# Interface mutations in a minibinder against a Methanospirillum DNA polymerase beta-like region

The starting design is a helical minibinder of 76 residues that lays its first two helices against the target, the beta-like region of a DNA polymerase from Methanospirillum.

Target sequence: MNRDQEGFSSDEKVIFNVIYSYASQIQEKYGEKIKRVILFGSWARGEGNSGSDVDLLVITSKLPIKSKIDIIGTACSFFTKTNVYLSIKVFSEDEFEQERDFSFIKTVIMEGKQIA

Starting design: PFDLKKVLRDFLDAYLPAFPNAPVDPSEFIDAAVDALQKSLPDDPEVTRLVIRLRKAMKEDPQEALNVFLREIRKQ

Folding the sequences together gives this model.
């Protein structure tokens, strides 16, 4: 794997550009309601490859279901443009705190990298 | 290739509340899912067929529309 002066491979640059573009788009629409965007899974562990989904946890203020579904659905448009599949989980701050001791959120806490 | 089931699973995970006893409104969920799929994947024939089936079921019973959604996730 070749890395540039900032320590990124060509594949990592593409992936992080897609992640940042997605995060920017939902932050523009939802503003302060987007509290954190956390990368987890293989890309967070440095084990990602072209076949790996990009796993994101989006932490929000309390949102109606329509907004949560819109946040997830927005990721689909990035697949059609970039061939990068973003797998999105949406938790409110309260849900994140209540699930902190369960396996999914513990994994995100252990390996996650905050993007926004 | 795009995997529609993964998207539908992510929608379902957002719909299922973390708290027991939270109200669950299938009509609001299905309407949101149809809107998001049409906005994001307007030319995908599999999505178009699912949207048609969901809308037809919604006219009869929002719970039946949710059943159609769940069967799509389980489809082989």
């Amino acid at each position: 794997m070749n890395r540039d002066q900032e320590g990124f491979s060509s594949d990592e640059k593409v992936i992080f550009n897609v992640i940042y573009s997605y995060a920017s788009q939902i932050q523009e629409k939802y503003g302060e309601k987007i509290k954190r965007v956390i990368l987890f899974g293989s890309w967070a562990r440095g084990e990602g490859n072209s076949g790996s989904d990009v796993d994101l946890l989006v932490i929000t203020s309390k949102l109606p279901i329509k907004s949560k579904i819109d946040i997830i659905g927005t990721a689909c448009s990035f697949f059609t443009k970039t061939n990068v599949y973003l797998s999105i989980k949406v938790f409110s701050e309260d849900e994140f705190e209540q699930e902190r001791d369960f396996s999914f959120i513990k994994t995100v806490i252990m390996e996650g990298k905050q993007i926004a | 290739p795009f995997d529609l089931k993964k998207v539908l699973r992510d929608f379902l995970d957002a719909y299922l509340p973390a708290f027991p006893n939270a109200p669950v409104d299938p009509s609001e969920f299905i309407d949101a899912a149809v809107d998001a799929l049409q906005k994001s994947l307007p030319d995908d024939p599999e999505v178009t067929r699912l949207v048609i089936r969901l809308r037809k079921a919604m006219k009869e019973d929002p719970q039946e529309a949710l059943n159609v959604f769940l069967r799509e996730i389980r489809k082989q």

On binder helix 1, Phe2 and Val7 cover target Cys76, Phe79 and Tyr85, while Phe11 rests on target Ile69, Ile72 and Gly73. Binder Lys6 forms a salt bridge with target Asp53, and binder Asp10 and Asp13 both pair with target Lys89. Helix 2 runs alongside, over target Ile65, Lys66 and Ile69.

All structures and binding outcomes here are predictions, unsupported by experimental affinity measurements. Each design mutates the incumbent, the best binder so far.

## 1. Pro1Gly + Ala14Met + Glu28Asp + Leu41Met

Predicted affinity falls steeply. Both methionines gain contacts, but the shorter Asp28 leaves target Ile65, and binder Val7 and Asp10 lose hydrogen bonds to target Tyr85 and Ile88, respectively. The bulk of Met14 may lever helix 1 away from the target strand.

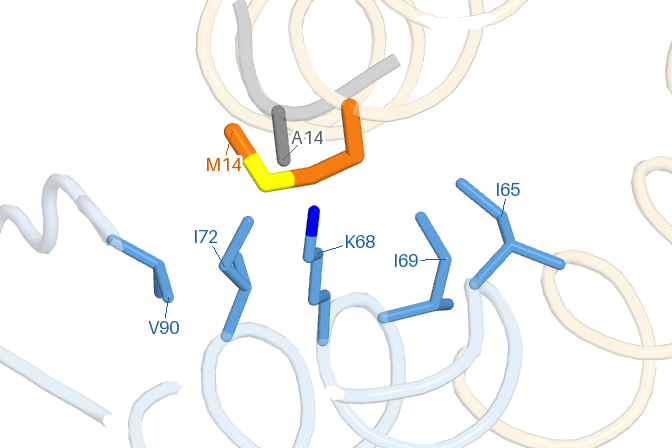
Ala14Met beside target Lys68, Ile69, Ile72 and Val90, with the old side chain gray, the new one orange and target residues blue. Each close-up shows one of several predicted models, with close polar atoms joined by dashes; a bond that most other predictions lack is treated as absent in the text.

## 2. Phe2Val + Asp10Lys + Phe11Tyr + Tyr15Phe

This design is a far poorer predicted binder and cannot be placed reliably on the target. Asp10Lys puts a positive charge where an acid pairs with target Lys89, so repulsion is a plausible cause, although the other mutations may contribute.

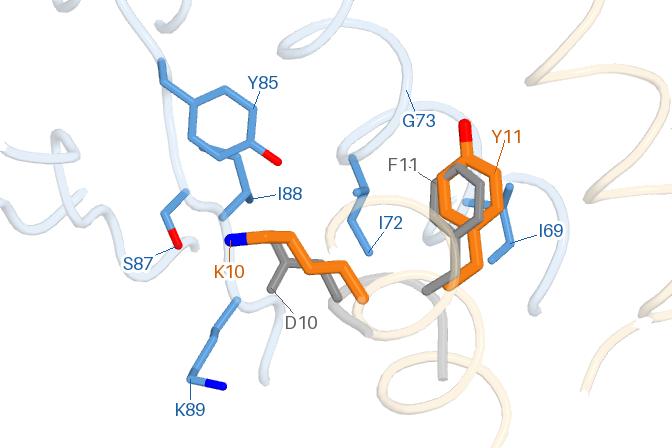
Asp10Lys and Phe11Tyr with target Ile69, Ile72, Ile88 and Lys89.

## 3. Lys6Arg + Phe11His + Ala18Asn + Asp35Glu

The result is far inferior by the score, and its binding mode is uncertain. Two mutations conserve charge, which directs suspicion toward Phe11His: a polar imidazole probably suits target Ile69 and Ile72 less well than a phenyl ring.

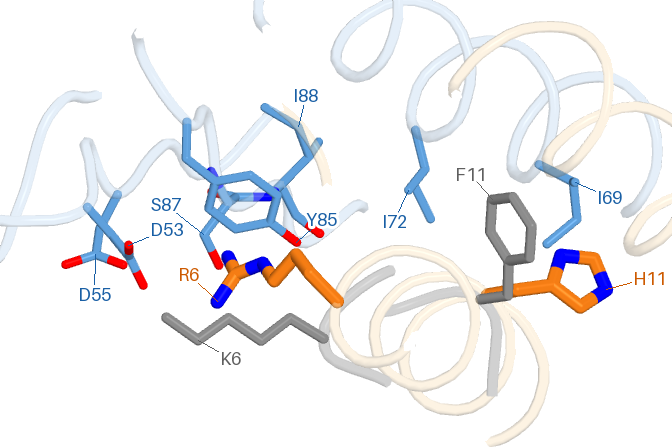
Phe11His and Lys6Arg, overlaid on the incumbent's pose, with target Asp53, Ile69, Ile72 and Tyr85.

## 4. Asp3Leu + Val7Leu + Asp13Ala + Pro17Ile

Predicted affinity rises, and all four mutations pass into a new incumbent. Two previously unengaged positions join the interface, Leu3 against target Phe79 and Tyr85, and Ile17 against target Phe91 and Glu95. Leu7 retains contact with target Cys76 and the backbone hydrogen bond to target Tyr85. Ala13 gives up its salt bridge but still touches target Lys89, while binder Asp10 gains a hydrogen bond to target Ser87. Covering aromatic surface at both ends of helix 1 is a likely benefit, though no mutation is isolated.

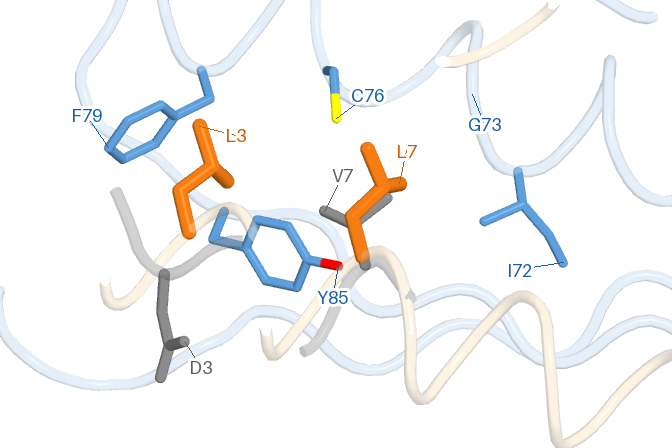
Val7Leu and Asp3Leu with target Cys76, Phe79 and Tyr85.

## 5. Leu7Met + Ala13Trp + Ala32Pro + Ala36Leu

These mutations are predicted to diminish binding greatly. Trp13 reaches target Phe104, but Met7 lacks the backbone hydrogen bond to target Tyr85, and binder Glu28 and Asp35 release target Ile65 and Lys66. Pro32 keeps the alanine's contacts, yet may strain helix 2 because proline cannot donate a helical hydrogen bond.

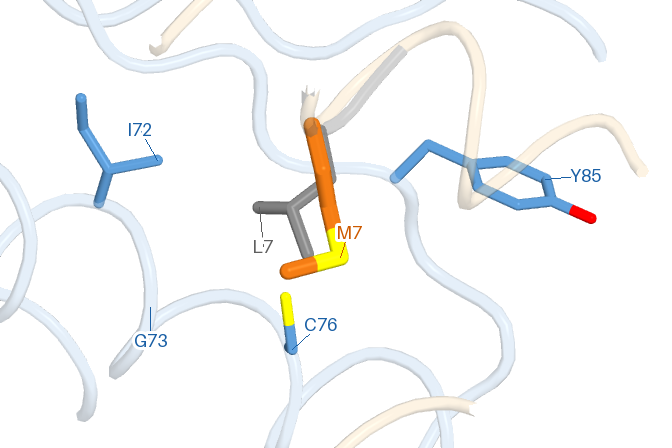
Leu7Met with target Ile72, Gly73, Cys76 and Tyr85.

## 6. Leu3Gln + Ile17Val + Ala18Lys + Glu28Gln

Predicted affinity falls sharply, and no dependable complex emerges. Gln3 puts a polar amide where leucine covers target Phe79 and Tyr85, and Val17 offers less surface to target Phe91. Both ends of helix 1 may therefore loosen.

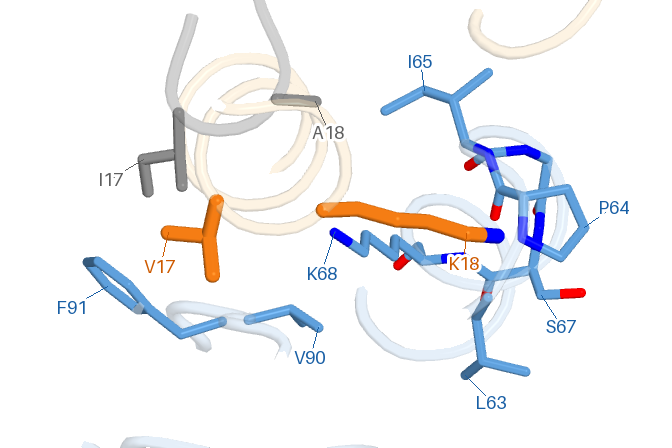
Ile17Val and Ala18Lys, overlaid on the incumbent's pose, with target Ile65, Lys68, Val90 and Phe91.

## 7. Phe11Tyr + Ala13Gln + Ile17Val + Ala33Phe

The design is far inferior to the incumbent by the score. Tyr11 stays on target Ile69 and Ile72 but leaves Gly73, and the other mutated positions keep their partners. So small a change in contacts does not explain so large a loss.

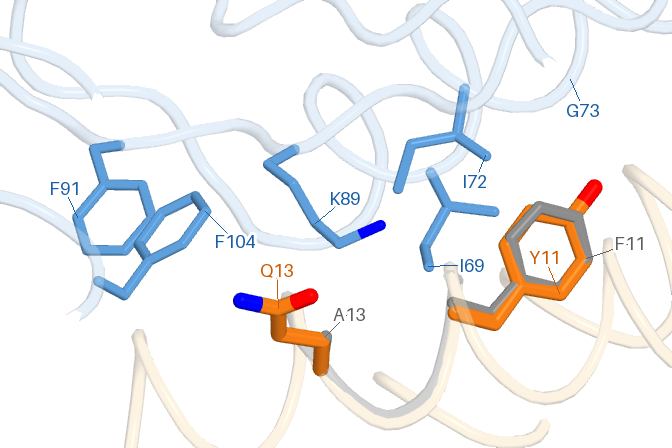
Phe11Tyr and Ala13Gln with target Ile69, Ile72, Gly73 and Lys89.

## 8. Leu7Tyr + Ile17Ala + Glu28Leu + Ala36Pro

A much poorer predicted binder results, with no trustworthy placement. Ala17 is probably too short to cover target Phe91, Tyr7 brings a hydroxyl to the nonpolar site at target Cys76, and Pro36 may distort helix 2. Their effects cannot be separated.

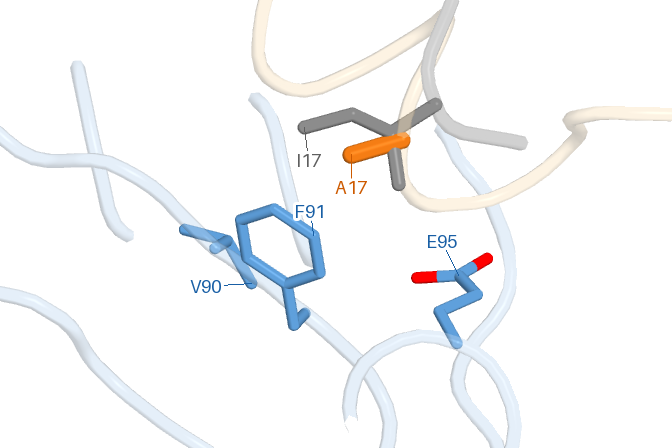
Ile17Ala, overlaid on the incumbent's pose, with target Val90, Phe91 and Glu95.

## 9. Lys6Tyr + Leu7Ser + Phe11Tyr + Ala13Gly

This combination is predicted to diminish binding severely, leaving the arrangement of the complex unresolved. Tyr6 cannot form a salt bridge with target Asp53, and Ser7 offers little nonpolar surface to target Cys76. Flexible Gly13 may also destabilize helix 1.

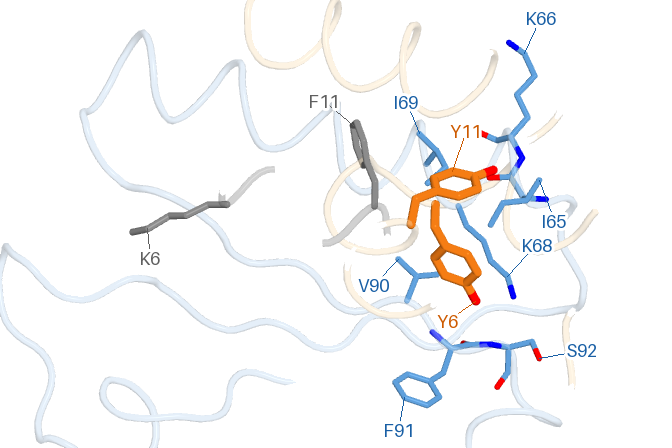
Phe11Tyr and Lys6Tyr, overlaid on the incumbent's pose, with target Ile65, Lys68, Ile69 and Val90.

## 10. Ala14Trp + Asp35Glu + Ser40Val + Leu41Asn

Predicted affinity falls a long way. Whereas Ala14 grazes target Ile65, Ile69 and Ile72, Trp14 lies against target Phe40, Lys89 and Phe104, and the binder shifts. Its Lys6 and Leu7 lose their backbone hydrogen bonds to target Tyr85, and its Val40 and Asn41 make no lasting contact. Together with design 1, this suggests that position 14 has little room.

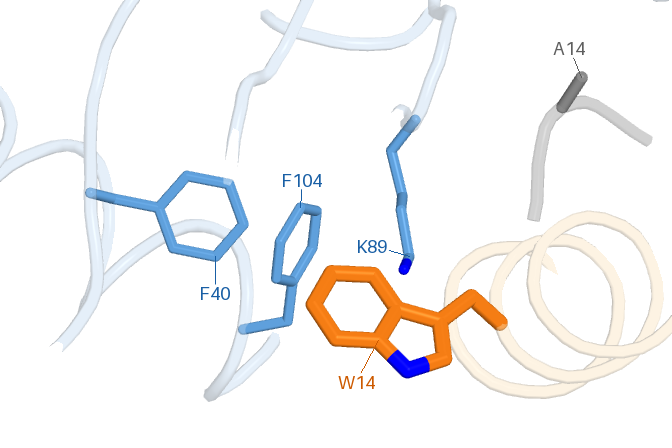
Ala14Trp with target Phe40, Lys89 and Phe104, the old binder superposed on the new pose.

## 11. Lys6Ala + Leu7Pro + Asp10Leu + Ala32Val

By the score this design is greatly inferior, and its position on the target is unreliable. Leu10 cannot reproduce the aspartate's polar bonds to target Tyr85, Ser87, Ile88 and Lys89, nor can Ala6 pair with target Asp53. Pro7 may additionally kink helix 1.

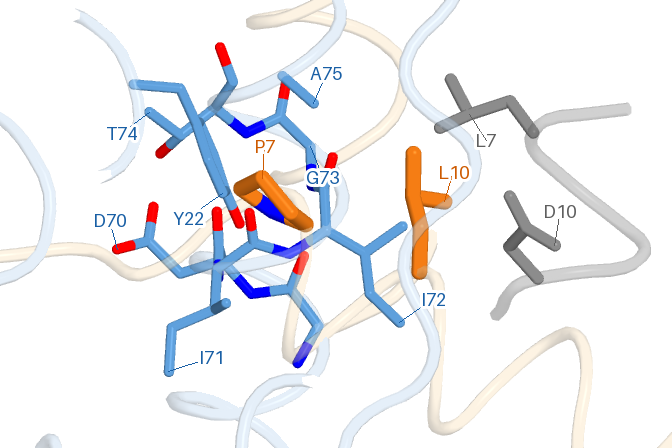
Asp10Leu and Leu7Pro, overlaid on the incumbent's pose, with target Ile69, Ile72 and Gly73.

## 12. Phe11Met + Val24Thr + Ser40Val + Glu60Arg

This is a poorer predicted binder. Met11 holds target Ile69 but loses Ile72 and Gly73. Binder Val40 rests on target Gly73 and Cys76 without the serine's hydrogen bond, while Thr24 and Arg60 make no stable target contact. Thinner packing at position 11 is a reasonable explanation.

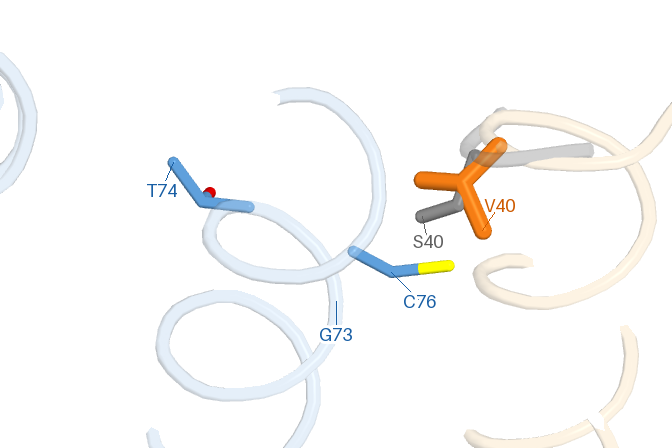
Ser40Val with target Gly73, Thr74 and Cys76.

## 13. Lys6Arg + Leu7Val + Ile17Leu + Ala18Val

Predicted affinity falls. Arg6 preserves the salt bridge to target Asp53, and Leu17 extends to target Glu99. However, positions 6 and 7 lose their backbone hydrogen bonds to target Tyr85, and binder Ala13 leaves target Lys89. The smaller Val7 may supply too little packing to compensate.

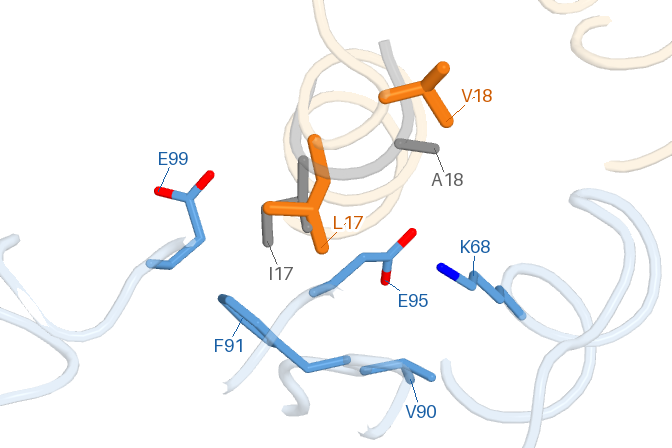
Ile17Leu and Ala18Val with target Phe91, Glu95 and Glu99.

## 14. Lys6Ile + Leu7Phe + Phe11Val + Ala18Gly

Predicted affinity is essentially unchanged, and the incumbent stays. The salt bridge to target Asp53 and the hydrogen bonds to target Tyr85 disappear, but Ile6 lies against target Tyr85 and Ser87. Phe7 spreads across target Ile72, Gly73 and Cys76, while Val11 keeps target Ile69 and Ile72. A larger residue at position 7 may offset both the smaller one at 11 and the lost polar bonds.

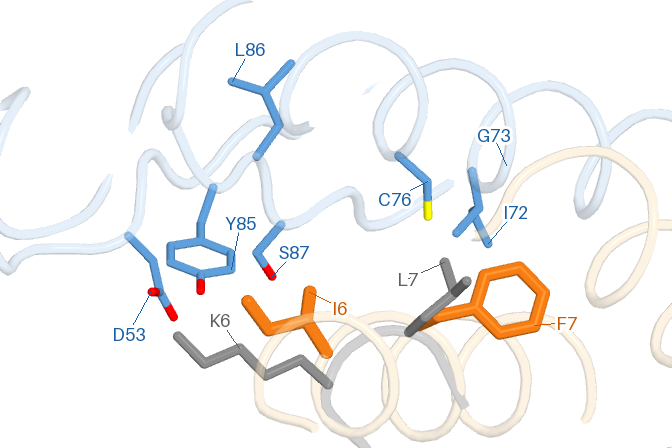
Leu7Phe and Lys6Ile with target Asp53, Ile72, Cys76, Tyr85 and Ser87.

## 15. Leu3Ile + Phe11Tyr + Ile17Met + Glu28Lys

The mutations are predicted to diminish binding. Ile3 keeps the leucine's partners, Met17 exchanges target Glu95 for Glu99, and Lys28 only brushes target Ile65. Tyr11 again loses target Gly73. Every design carrying it fares poorly, hinting that its hydroxyl is ill suited to this nonpolar patch.

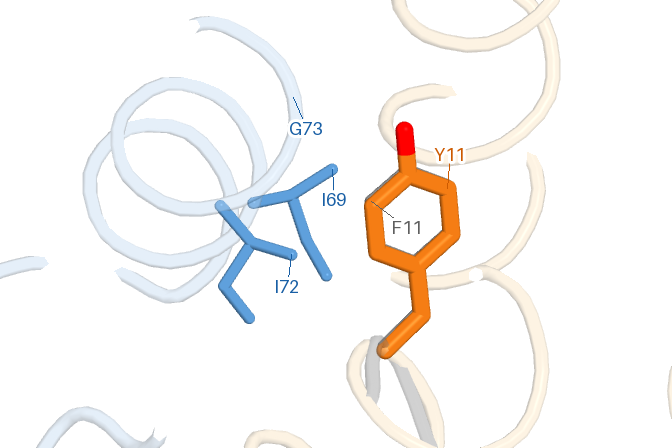
Phe11Tyr with target Ile69, Ile72 and Gly73.

## 16. Leu16Glu + Asn21Tyr + Ala36Glu + Ser40Val

This design is superior by the score and becomes the incumbent. Unlike the asparagine, Tyr21 reaches the target, resting on its Gln98 and hydrogen bonding to its Glu99. Glu36 covers target Ile69, Asp70 and Gly73, despite sharing the aspartate's charge. Binder Val40 keeps target Cys76 but loses the hydrogen bond to Gly73, and Glu16 remains unengaged. Since Ser40Val also occurs in two inferior designs, positions 21 and 36 are the likelier sources of the gain, though neither is tested alone.

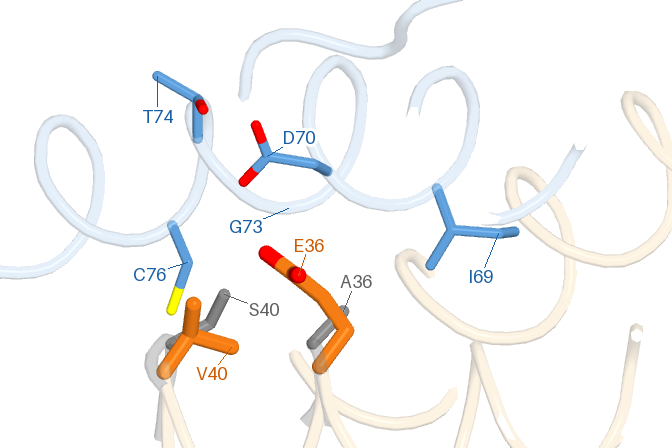
Ala36Glu and Ser40Val with target Ile69, Asp70, Gly73 and Cys76.

## The final design and the target's preferences

The best predicted binder overall is design 16, which combines its own mutations with those of design 4.

Final design: PFLLKKLLRDFLAAYEIAFPYAPVDPSEFIDAAVDELQKVLPDDPEVTRLVIRLRKAMKEDPQEALNVFLREIRKQ

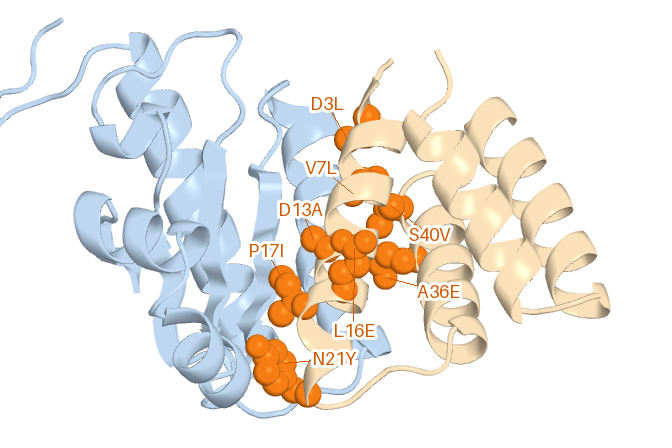
The whole final complex, with the target pale blue, the binder pale orange and side chains that differ from the start as orange spheres.

The predictions favor a long nonpolar face on helix 1. Leu3 and Leu7 cover target Cys76, Phe79 and Tyr85, Phe11 covers target Ile69 and Ile72, and Ile17 meets target Phe91. Phe7 with Val11 appears tolerable in the one combination tried. Among polar contacts, they favor Asp10 beside target Ser87 and Lys89, and Tyr21 reaching target Gln98 and Glu99. The pairing of binder Lys6 with target Asp53 seems replaceable.

On helix 2, the favored design packs Phe29, Ala32 and Glu36 around target Ile69, pairs Asp35 and Lys39 with target Lys66 and Asp70, and sets Val40 on target Cys76.

Because mutations always come in groups, the cautions are inferences. The predictions disfavor bulk at binder position 14, loss of the acid at 10, polar side chains at 3, 7 or 11, replacement of Ile17, and new prolines within either contacting helix.